Q: I have a nanobody against an HTH cro/C1-type domain-containing protein from Bacillaceae. These are the two chains.
Target: MKGLFKRALLYRLLTNLDVLISKAKLSHKEVSSRTGRKGNWINDAYNQSEDIQISSLAKIFSVINTEIDLNGYSLSAVFDDKVLDIARVISNLSDEEENSAQIAQFVSSEEELLIDLLGDWGSLESKRKLNKEELSYFREIKKLINQQASKEDSPDA
Starting design: EVQLLESGGGLVQPGGSLRLSCAASGRTFGIRYMAWFRQAPGKERELVSEIIVGRAINYADSVKGRFTISRDNSKNTLYLQMNSLKPEDTAVYYCNALTIEGGDTGEYWGQGTLVTVSS

Here is the predicted structure of the unmutated complex.
């Protein structure tokens, strides 16, 4: 399950950067080339094949800043509250495989974050960018969230 | 595809208030950025305020303290509360959105809503 959240962390960082790349009117290929790396490594990172190094972030910011003034944006445009929440979840998850009861309790405790992440994982799924393990956990979490929504006629909800 | 529809423009006296709305419809789950731009006659379109997923908010200096941007994700609606309006705020106000789906980007604009600040 930790792997699915590491995927979400990378995806959220990439999409936050892509807002800035799009405002700069740059393509992924242009940014990849100008950061001194072969091919379209930004697109490859979306495909789960590559983590983002800190030095790569600095190079991406440098490229964006040649086209638009970054003074109007804080670091929180990239490392937002959702990125921090995903990182917290990753640090609290064990390396061991969860059973169904553990997954159900986790979904209940993190429901708000997980509802938000369903969109991210759905976007990756629609583009066939989730591996088999990631897809399995995503579908189980989605099923559990939908089941909880169906049961939620409580006045406290 | 995302469709953006602005509303809430009109004629208002200096010092008055308006609230603009931008309703997003279609494939809205991929929206990562929304903004208000404005264009006065004979001028270039300028950024008024923007909101990025995760609440990074920015304002043009000319509207700081008077305008407030917000988003209701449950209604997929962007708002601009405009207070202490001045004649120089007269413009067509446009809603802008960026979508990102697995690395594929899209940009969308509304048709605009006219705000006139006049005695």
């Amino acid at each position: 399950m930790k792997g699915l959240f590491k995927r979400a962390l990378l995806y959220r960082l990439l999409t936050n950067l892509d807002v800035l790349i799009s405002k700069a009117k740059l393509s992924h290929k242009e940014v990849s080339s100008r950061t001194g790396r072969k091919g379209n490594w930004i697109n490859d990172a979306y495909n789960q094949s590559e983590d983002i190094q800190i030095s790569s972030l600095a190079k991406i910011f440098s490229v964006i800043n040649t086209e638009i003034d970054l003074n109007g944006y804080s670091l929180s445009a990239v490392f937002d509250d959702k990125v921090l929440d995903i990182a917290r979840v990753i640090s609290n998850l064990s390396d061991e495989e969860e059973n169904s009861a553990q997954i159900a309790q986790f979904v209940s405790s993190e429901e708000e974050l997980l509802i938000d992440l369903l969109g991210d994982w759905g976007s990756l799924e629609s583009k066939r960018k989730l591996n088999k393990e990631e897809l399995s956990y995503f579908r189980e979490i989605k099923k559990l969230i939908n089941q909880q929504a169906s049961k939620e006629d409580s006045p406290d909800a | 595809e995302v469709q953006l529809l602005e509303s809430g423009g009109g004629l208002v006296q200096p010092g008055g208030s308006l609230r603009l709305s931008c309703a997003a419809s279609g494939r809205t789950f991929g929206i990562r950025y929304m903004a208000w731009f404005r264009q006065a006659p004979g001028k270039e379109r300028e950024l008024v305020s923007e909101i990025i997923v995760g609440r990074a908010i920015n304002y043009a200096d000319s509207v700081k303290g008077r305008f407030t941007i917000s988003r209701d994700n449950s209604k997929n609606t962007l708002y601009l509360q405009m207070n202490s309006l001045k004649p120089e705020d007269t413009a067509v106000y446009y809603c802008n959105a960026l979508t990102i789906e697995g690395g594929d980007t899209g940009e969308y604009w509304g048709q605009g809503t006219l705000v006139t600040v006049s005695s």
How does the design sit on the target?

A: All three of its binding loops (CDRs) touch a mostly helical face. In CDR1, the binder's Arg32 forms a salt bridge with the target's Asp120 but lies near the like-charged Arg12, and Tyr33 rests on Val19 and Lys23. In CDR2, Glu50 pairs with Lys23, and Ile52 lies against Val19 and Tyr73. In CDR3, Ile100 nestles among Thr15, Asp18 and Val19, the backbone of Gly102 hydrogen-bonds to Tyr11 and Lys129, and Asp104 pairs with Lys127. Numbering runs straight along each chain, not by an antibody scheme.

Q: How far can I trust what follows?

A: Structures and binding effects alike are computed, not measured, so experiments could disagree. Changes enter the parent only when the design is predicted to be better; otherwise the parent stays as it is.

Q: Would E101F+D104E, both in CDR3, be a predicted step backward for this binder?

A: Yes, binding is predicted to worsen by a large margin. In the parent, Glu101 lightly touches the target's Tyr11, Ser123, Ser126 and Lys127, while Asp104 holds Lys127 in a salt bridge. Neither new side chain is placed reliably. Glu104 keeps the negative charge but is longer, which may matter; the pair can't show which change hurts.

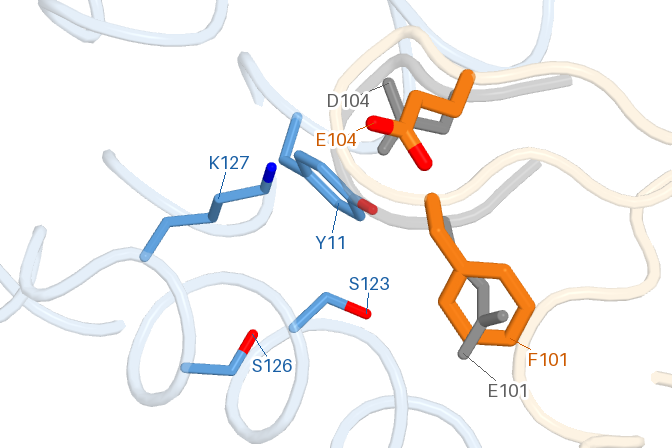
E101F+D104E beside the target's Tyr11, Ser123, Ser126 and Lys127, with old side chains gray, new ones orange and target residues blue. These views use one predicted model apiece and draw its polar contacts as dashes; the description keeps to bonds found in a majority of the models.

Q: If Y33Q+L98P were the only difference from the parent, would predicted binding remain the same?

A: No, it is predicted to decrease sharply. Tyr33 in CDR1 lies against the target's Val19 and hydrogen-bonds to Lys23; Leu98 in CDR3 has only slight contact with Val19 and Ser22. Glutamine lacks tyrosine's aromatic ring, a plausible cost, but proline could also be to blame. No new contacts can be read with confidence.

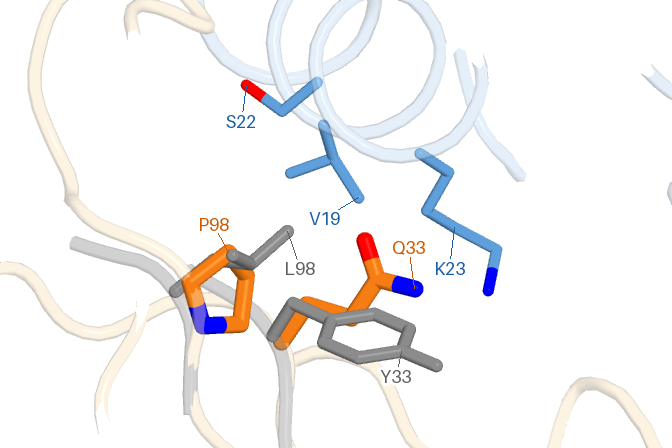
Y33Q+L98P laid onto the parent's pose, near the target's Val19, Ser22 and Lys23.

Q: Explain how Y33D+E50V changes predicted binding to the target.

A: It erodes it severely, according to the model. Tyr33 again gives up its place on Val19 and Lys23. Glu50, in CDR2, had a salt bridge with Lys23 and a hydrogen bond to Tyr73. Uncharged valine cannot keep that salt bridge, a likely part of the loss, though the new pose is too uncertain to divide the blame.

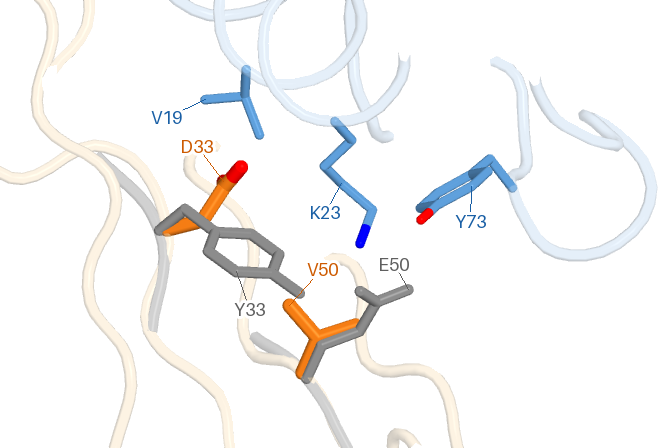
Y33D+E50V laid onto the parent's pose, near the target's Val19, Lys23 and Tyr73.

Q: Does F29S+R32K, both in CDR1, compromise predicted recognition of the target?

A: No, recognition is predicted to improve clearly, so both changes join the parent. Phe29 rested on the target's Ser123; Ser29 just grazes Gly119 and Ser123. Lys32 keeps the salt bridge with Asp120 and the contact with Thr15, still near Arg12, but loses a hydrogen bond to Thr15. These contacts don't explain the gain, and the two changes aren't separated.

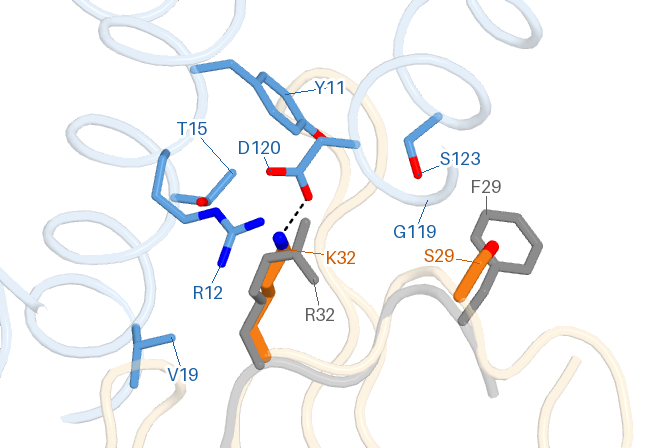
F29S+R32K near the target's Arg12, Thr15, Gly119, Asp120 and Ser123.

Q: Which direction does the predicted affinity move with G30Y+I100R?

A: Downward, and a long way. Gly30 in CDR1 touches the target's Ser123 only slightly. Ile100 in CDR3 sits against Thr15, Asp18 and Val19, and its backbone hydrogen-bonds to Tyr11. A charged arginine is probably a poor substitute for a greasy side chain beside Val19. Neither replacement has a dependable pose, and Tyr30's share is unknown.

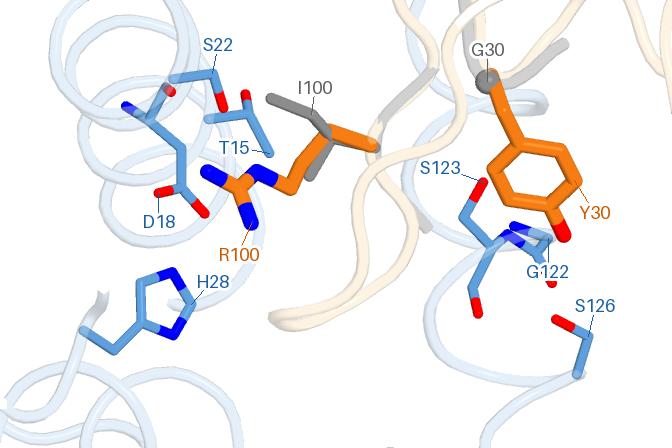
G30Y+I100R laid onto the parent's pose, near the target's Thr15, Asp18, Gly122 and Ser123.

Q: Would ordering G54A+G103R give me a better binder than the parent, going by the predictions?

A: No, a much worse binder is expected. Gly54 in CDR2 brushes the target's Ser76 and Asp80, and Gly103 in CDR3 lies near Asp18, His28 and Tyr46. Arginine is far larger than glycine, so crowding at 103 is plausible. The modelled positions are too unsure to confirm it.

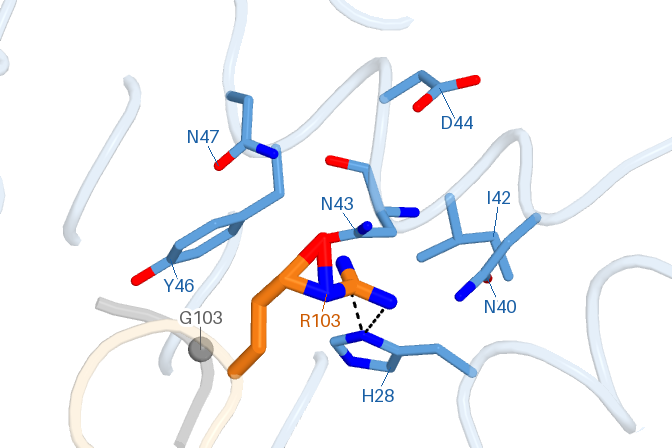
G103R near the target's His28, Asn43 and Tyr46.

Q: Would G103L+T105D, both in CDR3, be a predicted step backward?

A: Yes, a large one by prediction. Gly103 has the same light contacts as before, and Thr105 only skims the target's Ser22. Leucine is uncharged but also much bigger than glycine, so size may again be the trouble at 103. Asp105 could contribute too; neither residue gets a trustworthy placement.

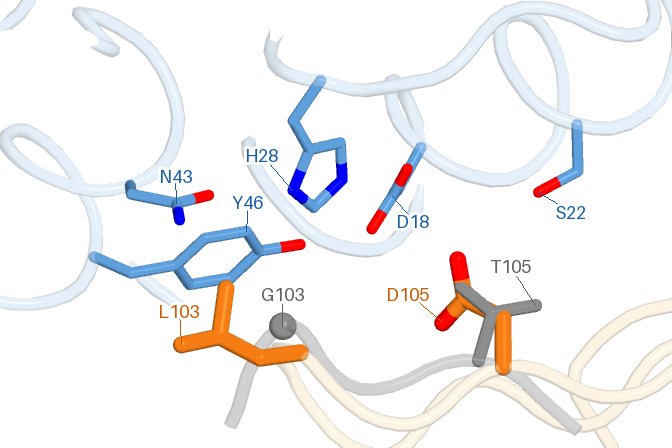
G103L+T105D near the target's Asp18, Ser22, His28 and Tyr46.

Q: If G30R+I52L were the only difference from the parent, would predicted binding remain the same?

A: Yes, it is predicted to stay about the same, so the parent is kept. In CDR2, Leu52 retains Ile52's contacts with the target's Val19 and Tyr73, as a similarly greasy residue might. In CDR1, Arg30 gains hydrogen bonds to Ser123 and the backbone of Gly122, while Glu101 gains one to Ser126. Backbone bonds from Ile100 to Tyr11 and from Gly102 to Lys129 disappear, perhaps offsetting the gains.

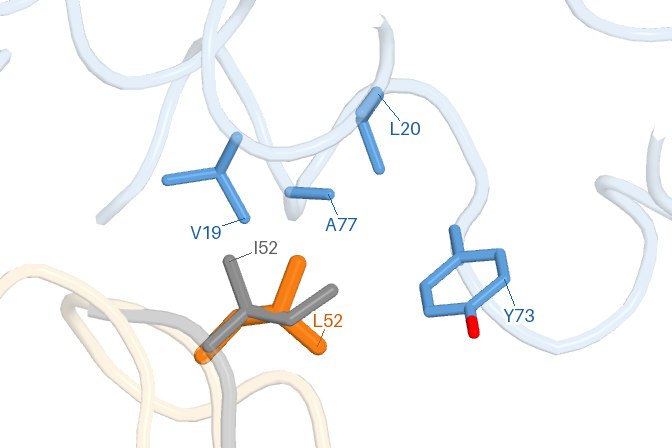
I52L near the target's Val19, Leu20, Tyr73 and Ala77.

Q: Explain how G102F+G103I changes predicted binding.

A: It erodes it, plainly but not drastically, in the model. Phe102 spreads over the target's Tyr11, Tyr46, Ser123, Leu124, Lys127 and Lys129, keeping its backbone bond to Tyr11 but losing the one to Lys129. Ile103 moves onto Asn43. Ile100's backbone bond to Tyr11 goes, as does Glu101's contact with Ser123. Added greasy contact may not repay those polar losses.

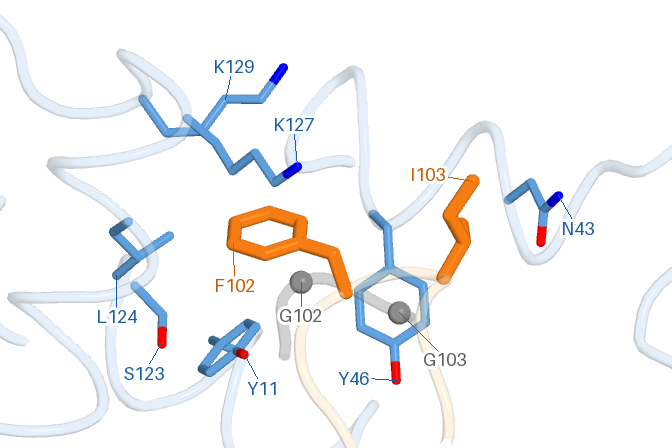
G102F+G103I near the target's Tyr11, Asn43, Tyr46, Leu124 and Lys129.

Q: Does S29T+K32Q compromise predicted recognition?

A: Yes, recognition is predicted to be clearly compromised. Gln32 hydrogen-bonds to the target's Arg12 but gives up the salt bridge with Asp120 and the contact with Thr15. A neutral side chain can't match Asp120's charge, a likely reason for the drop. Thr29 loses even Ser29's faint touch on Gly119 and Ser123, so its part remains open.

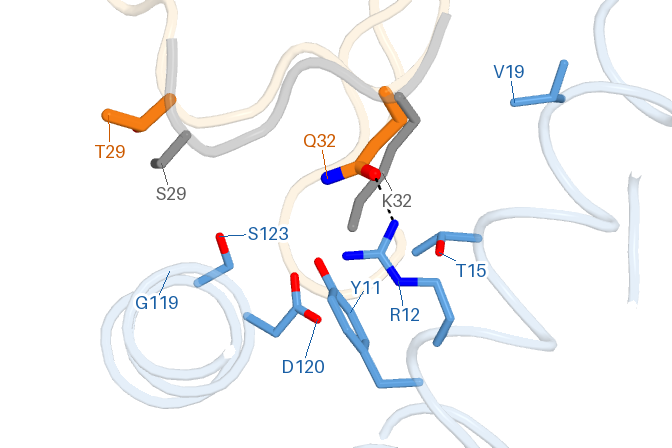
S29T+K32Q near the target's Arg12, Thr15, Asp120 and Ser123.

Q: Which direction does the predicted affinity move with G103F+T105H?

A: Far downward. Phe103 reaches the target's Asn43 and Tyr46, and His105 gains contact with Asp18 plus hydrogen bonds to Asp18 and Ser22. Yet the backbone bonds from Ile100 to Tyr11 and from Gly102 to Lys129 vanish. The bulk of Phe103 may disturb the loop, though His105 can't be cleared.

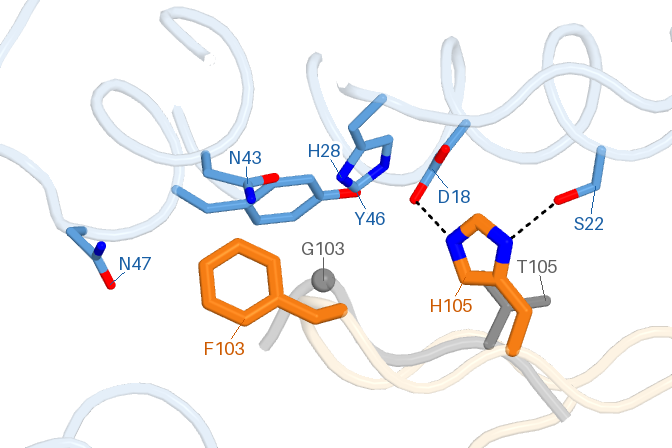
G103F+T105H near the target's Asp18, Ser22, Asn43 and Tyr46.

Q: Would ordering R55F+E101R give me a better binder than the parent, by prediction?

A: No, a far worse one is predicted. Arg55 in CDR2 had a salt bridge with the target's Asp81; Phe55, with no charge to offer, only skims Ser76, Ala77 and Asp80. Arg101 drops Glu101's contact with Ser123 for a faint one with Tyr11. The lost charge pairing is a plausible cause, but CDR3 also loses Gly102's bond to Lys129.

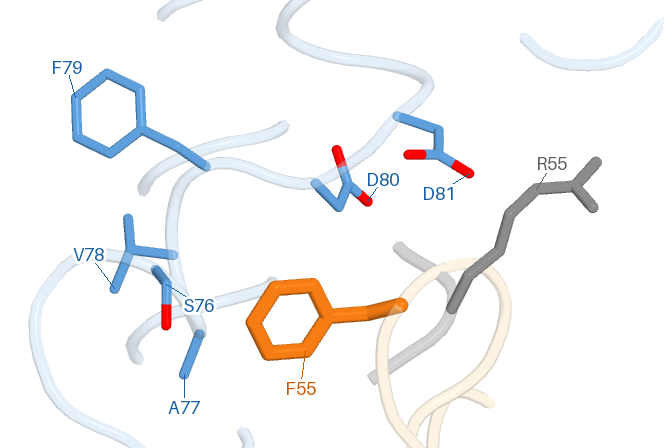
R55F near the target's Ser76, Ala77, Asp80 and Asp81.

Q: Would L98Q+G103R, both in CDR3, be a predicted step backward?

A: Yes, binding is predicted to worsen greatly. Leu98 makes only slight contact with the target's Ser22, and Gly103 keeps its place near Asp18, His28 and Tyr46. Arg103 again puts a big side chain where glycine sat, so crowding is a fair guess. With no reliable pose, Gln98's effect stays unknown.

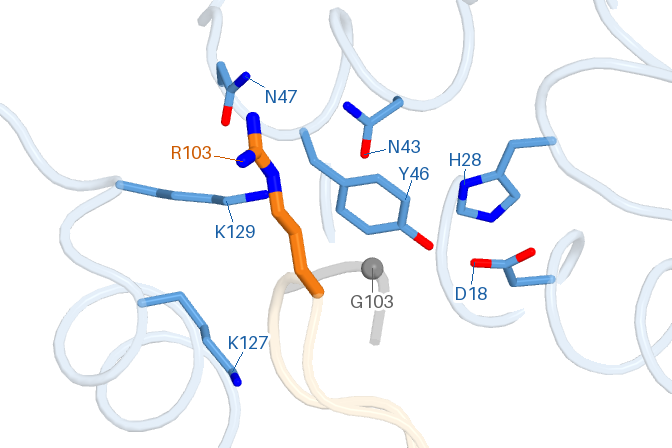
G103R laid onto the parent's pose, near the target's Asp18, His28, Tyr46 and Lys127.

Q: If E50Y+G102A were the only difference from the parent, would predicted binding remain the same?

A: No, it is predicted to fall steeply. Tyr50 still rests on the target's Tyr73 but loses the hydrogen bond there and the salt bridge with Lys23; missing negative charge is the likeliest reason. Tyr33's hydrogen bond to Lys23 goes too. Ala102 touches Lys127 and Lys129 and keeps only the backbone bond to Tyr11, so it may share the blame.

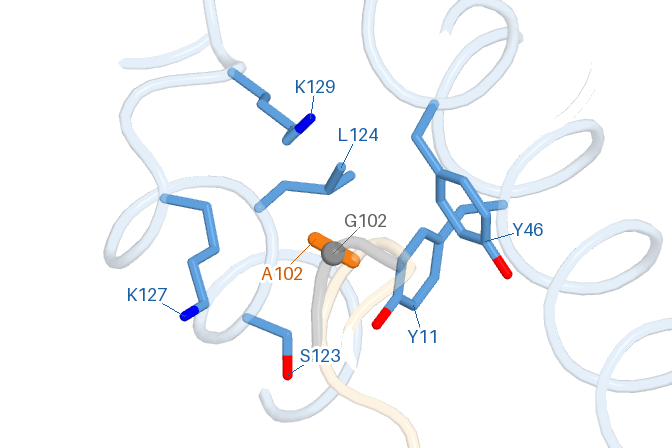
G102A near the target's Tyr11, Leu124, Lys127 and Lys129.

Q: Explain how I57F+L98Y changes predicted binding.

A: It boosts it clearly, by prediction, and both changes enter the parent. Ile57 in CDR2 had no steady contact; Phe57 lies on the target's Ala77, taking over as Ala56 lets go. In CDR3, Tyr98 settles on Ser22 and Lys23, where Leu98 made only a light touch. The larger aromatic side chains probably cover more surface, though neither is tested alone.

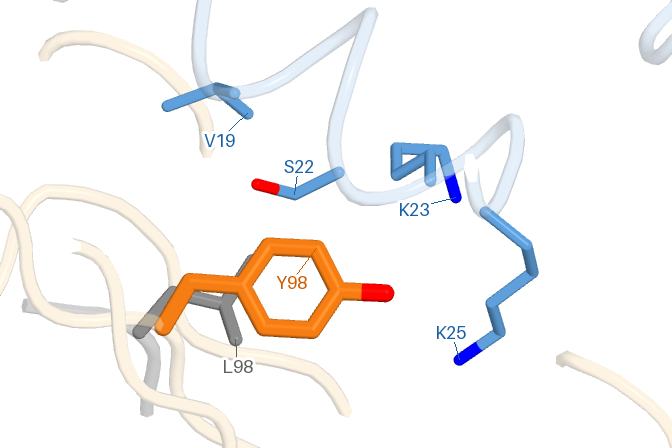
L98Y near the target's Val19, Ser22, Lys23 and Lys25.

Q: Does G30R+G102F compromise predicted recognition?

A: Yes, it is predicted to be clearly compromised. Arg30 gains a hydrogen bond to the target's Ser123, and Phe102 again covers Tyr11, Tyr46 and Leu124. But Gly102's backbone bond to Lys129 is lost, along with salt bridges from Asp104 to Lys127 and Glu107 to Lys25. Losing those charge pairs may outweigh the added contact.

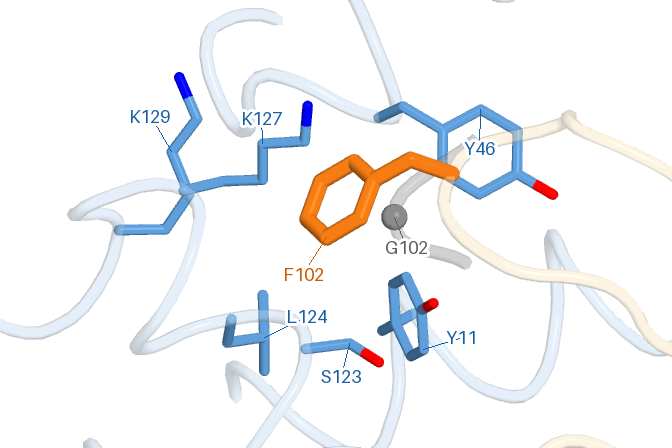
G102F near the target's Tyr11, Tyr46, Leu124, Lys127 and Lys129.

Q: Which direction does the predicted affinity move with G30R+G103D?

A: Steeply downward. Gly30 has no steady contact in this parent, while Gly103 lies lightly against the target's Tyr11, Asp18, His28 and Tyr46. Even aspartate is bulkier than glycine, which may be enough to upset this spot. Neither new residue is confidently placed, so the cause is uncertain.

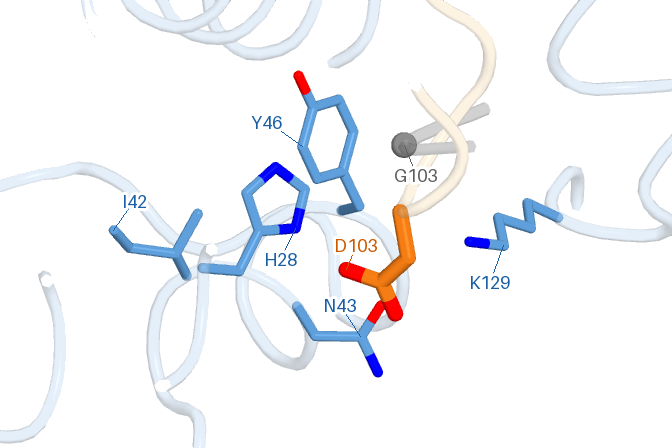
G103D laid onto the parent's pose, near the target's His28, Asn43, Tyr46 and Lys129.

Q: Would ordering G102F+T105L give me a better binder than the parent, as predicted?

A: No, a much worse binder is predicted. Phe102 makes its familiar broad contacts, and Leu105 rests on the target's Ser22. Three salt bridges go: Lys32 with Asp120, Asp104 with Lys127, and Glu107 with Lys25. That loss of charge pairing plausibly dominates, but the two changes can't be separated.

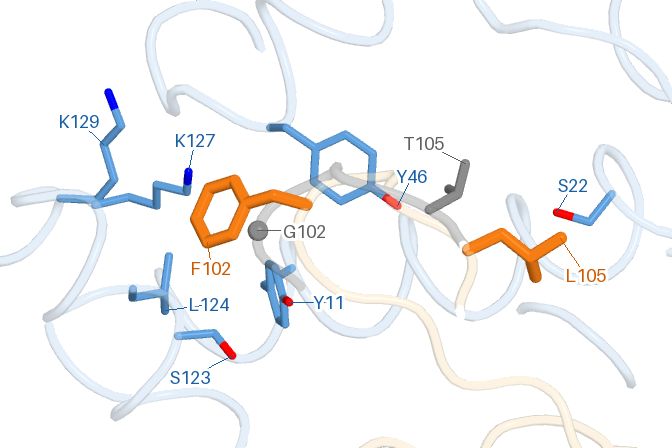
G102F+T105L near the target's Tyr11, Ser22, Leu124 and Lys127.

Q: Which design comes out best, then?

A: The parent carrying F29S, R32K, I57F and L98Y. It is predicted to bind far better than the starting design, with moderate confidence in its modelled interface.
Final design: EVQLLESGGGLVQPGGSLRLSCAASGRTSGIKYMAWFRQAPGKERELVSEIIVGRAFNYADSVKGRFTISRDNSKNTLYLQMNSLKPEDTAVYYCNAYTIEGGDTGEYWGQGTLVTVSS

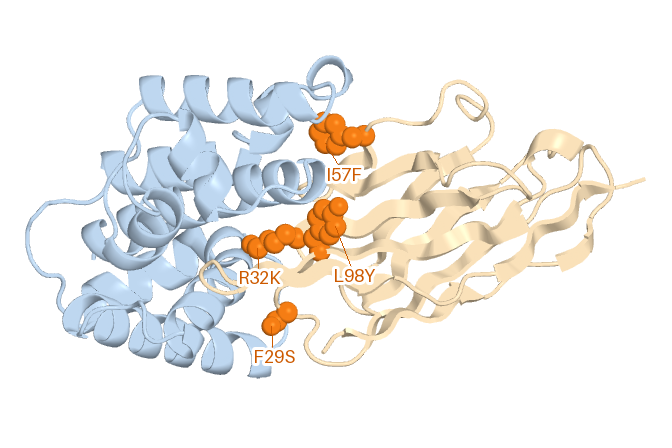
The whole final complex, with the target pale blue, the binder pale orange and the side chains that differ from the start shown as orange spheres.

Q: What does this target want from a binder?

A: The predictions favor matched charges around a greasy, aromatic core. Keep an acid at 50 for the target's Lys23 and at 104 for Lys127, where aspartate looks safer than glutamate. Keep a positive charge at 32 for Asp120; lysine came in with a gain, and neutral glutamine with a loss. Arg55 also seems worth keeping.

For the core, keep Tyr33 on Val19 and Lys23, and a greasy residue at 100. Position 52 appears to accept isoleucine or leucine. Aromatics at 57 and 98 look favorable, but they arrived together.

Leave glycine at 102 and 103. Every larger residue tried at either position came with a predicted loss, even when it added contacts. Avoid replacing Glu101 or Thr105 too, though their changes always had partners that could share the blame. Arg30 is not clearly harmful: one pair containing it held level. Since changes were made in pairs, these are leanings, not proofs.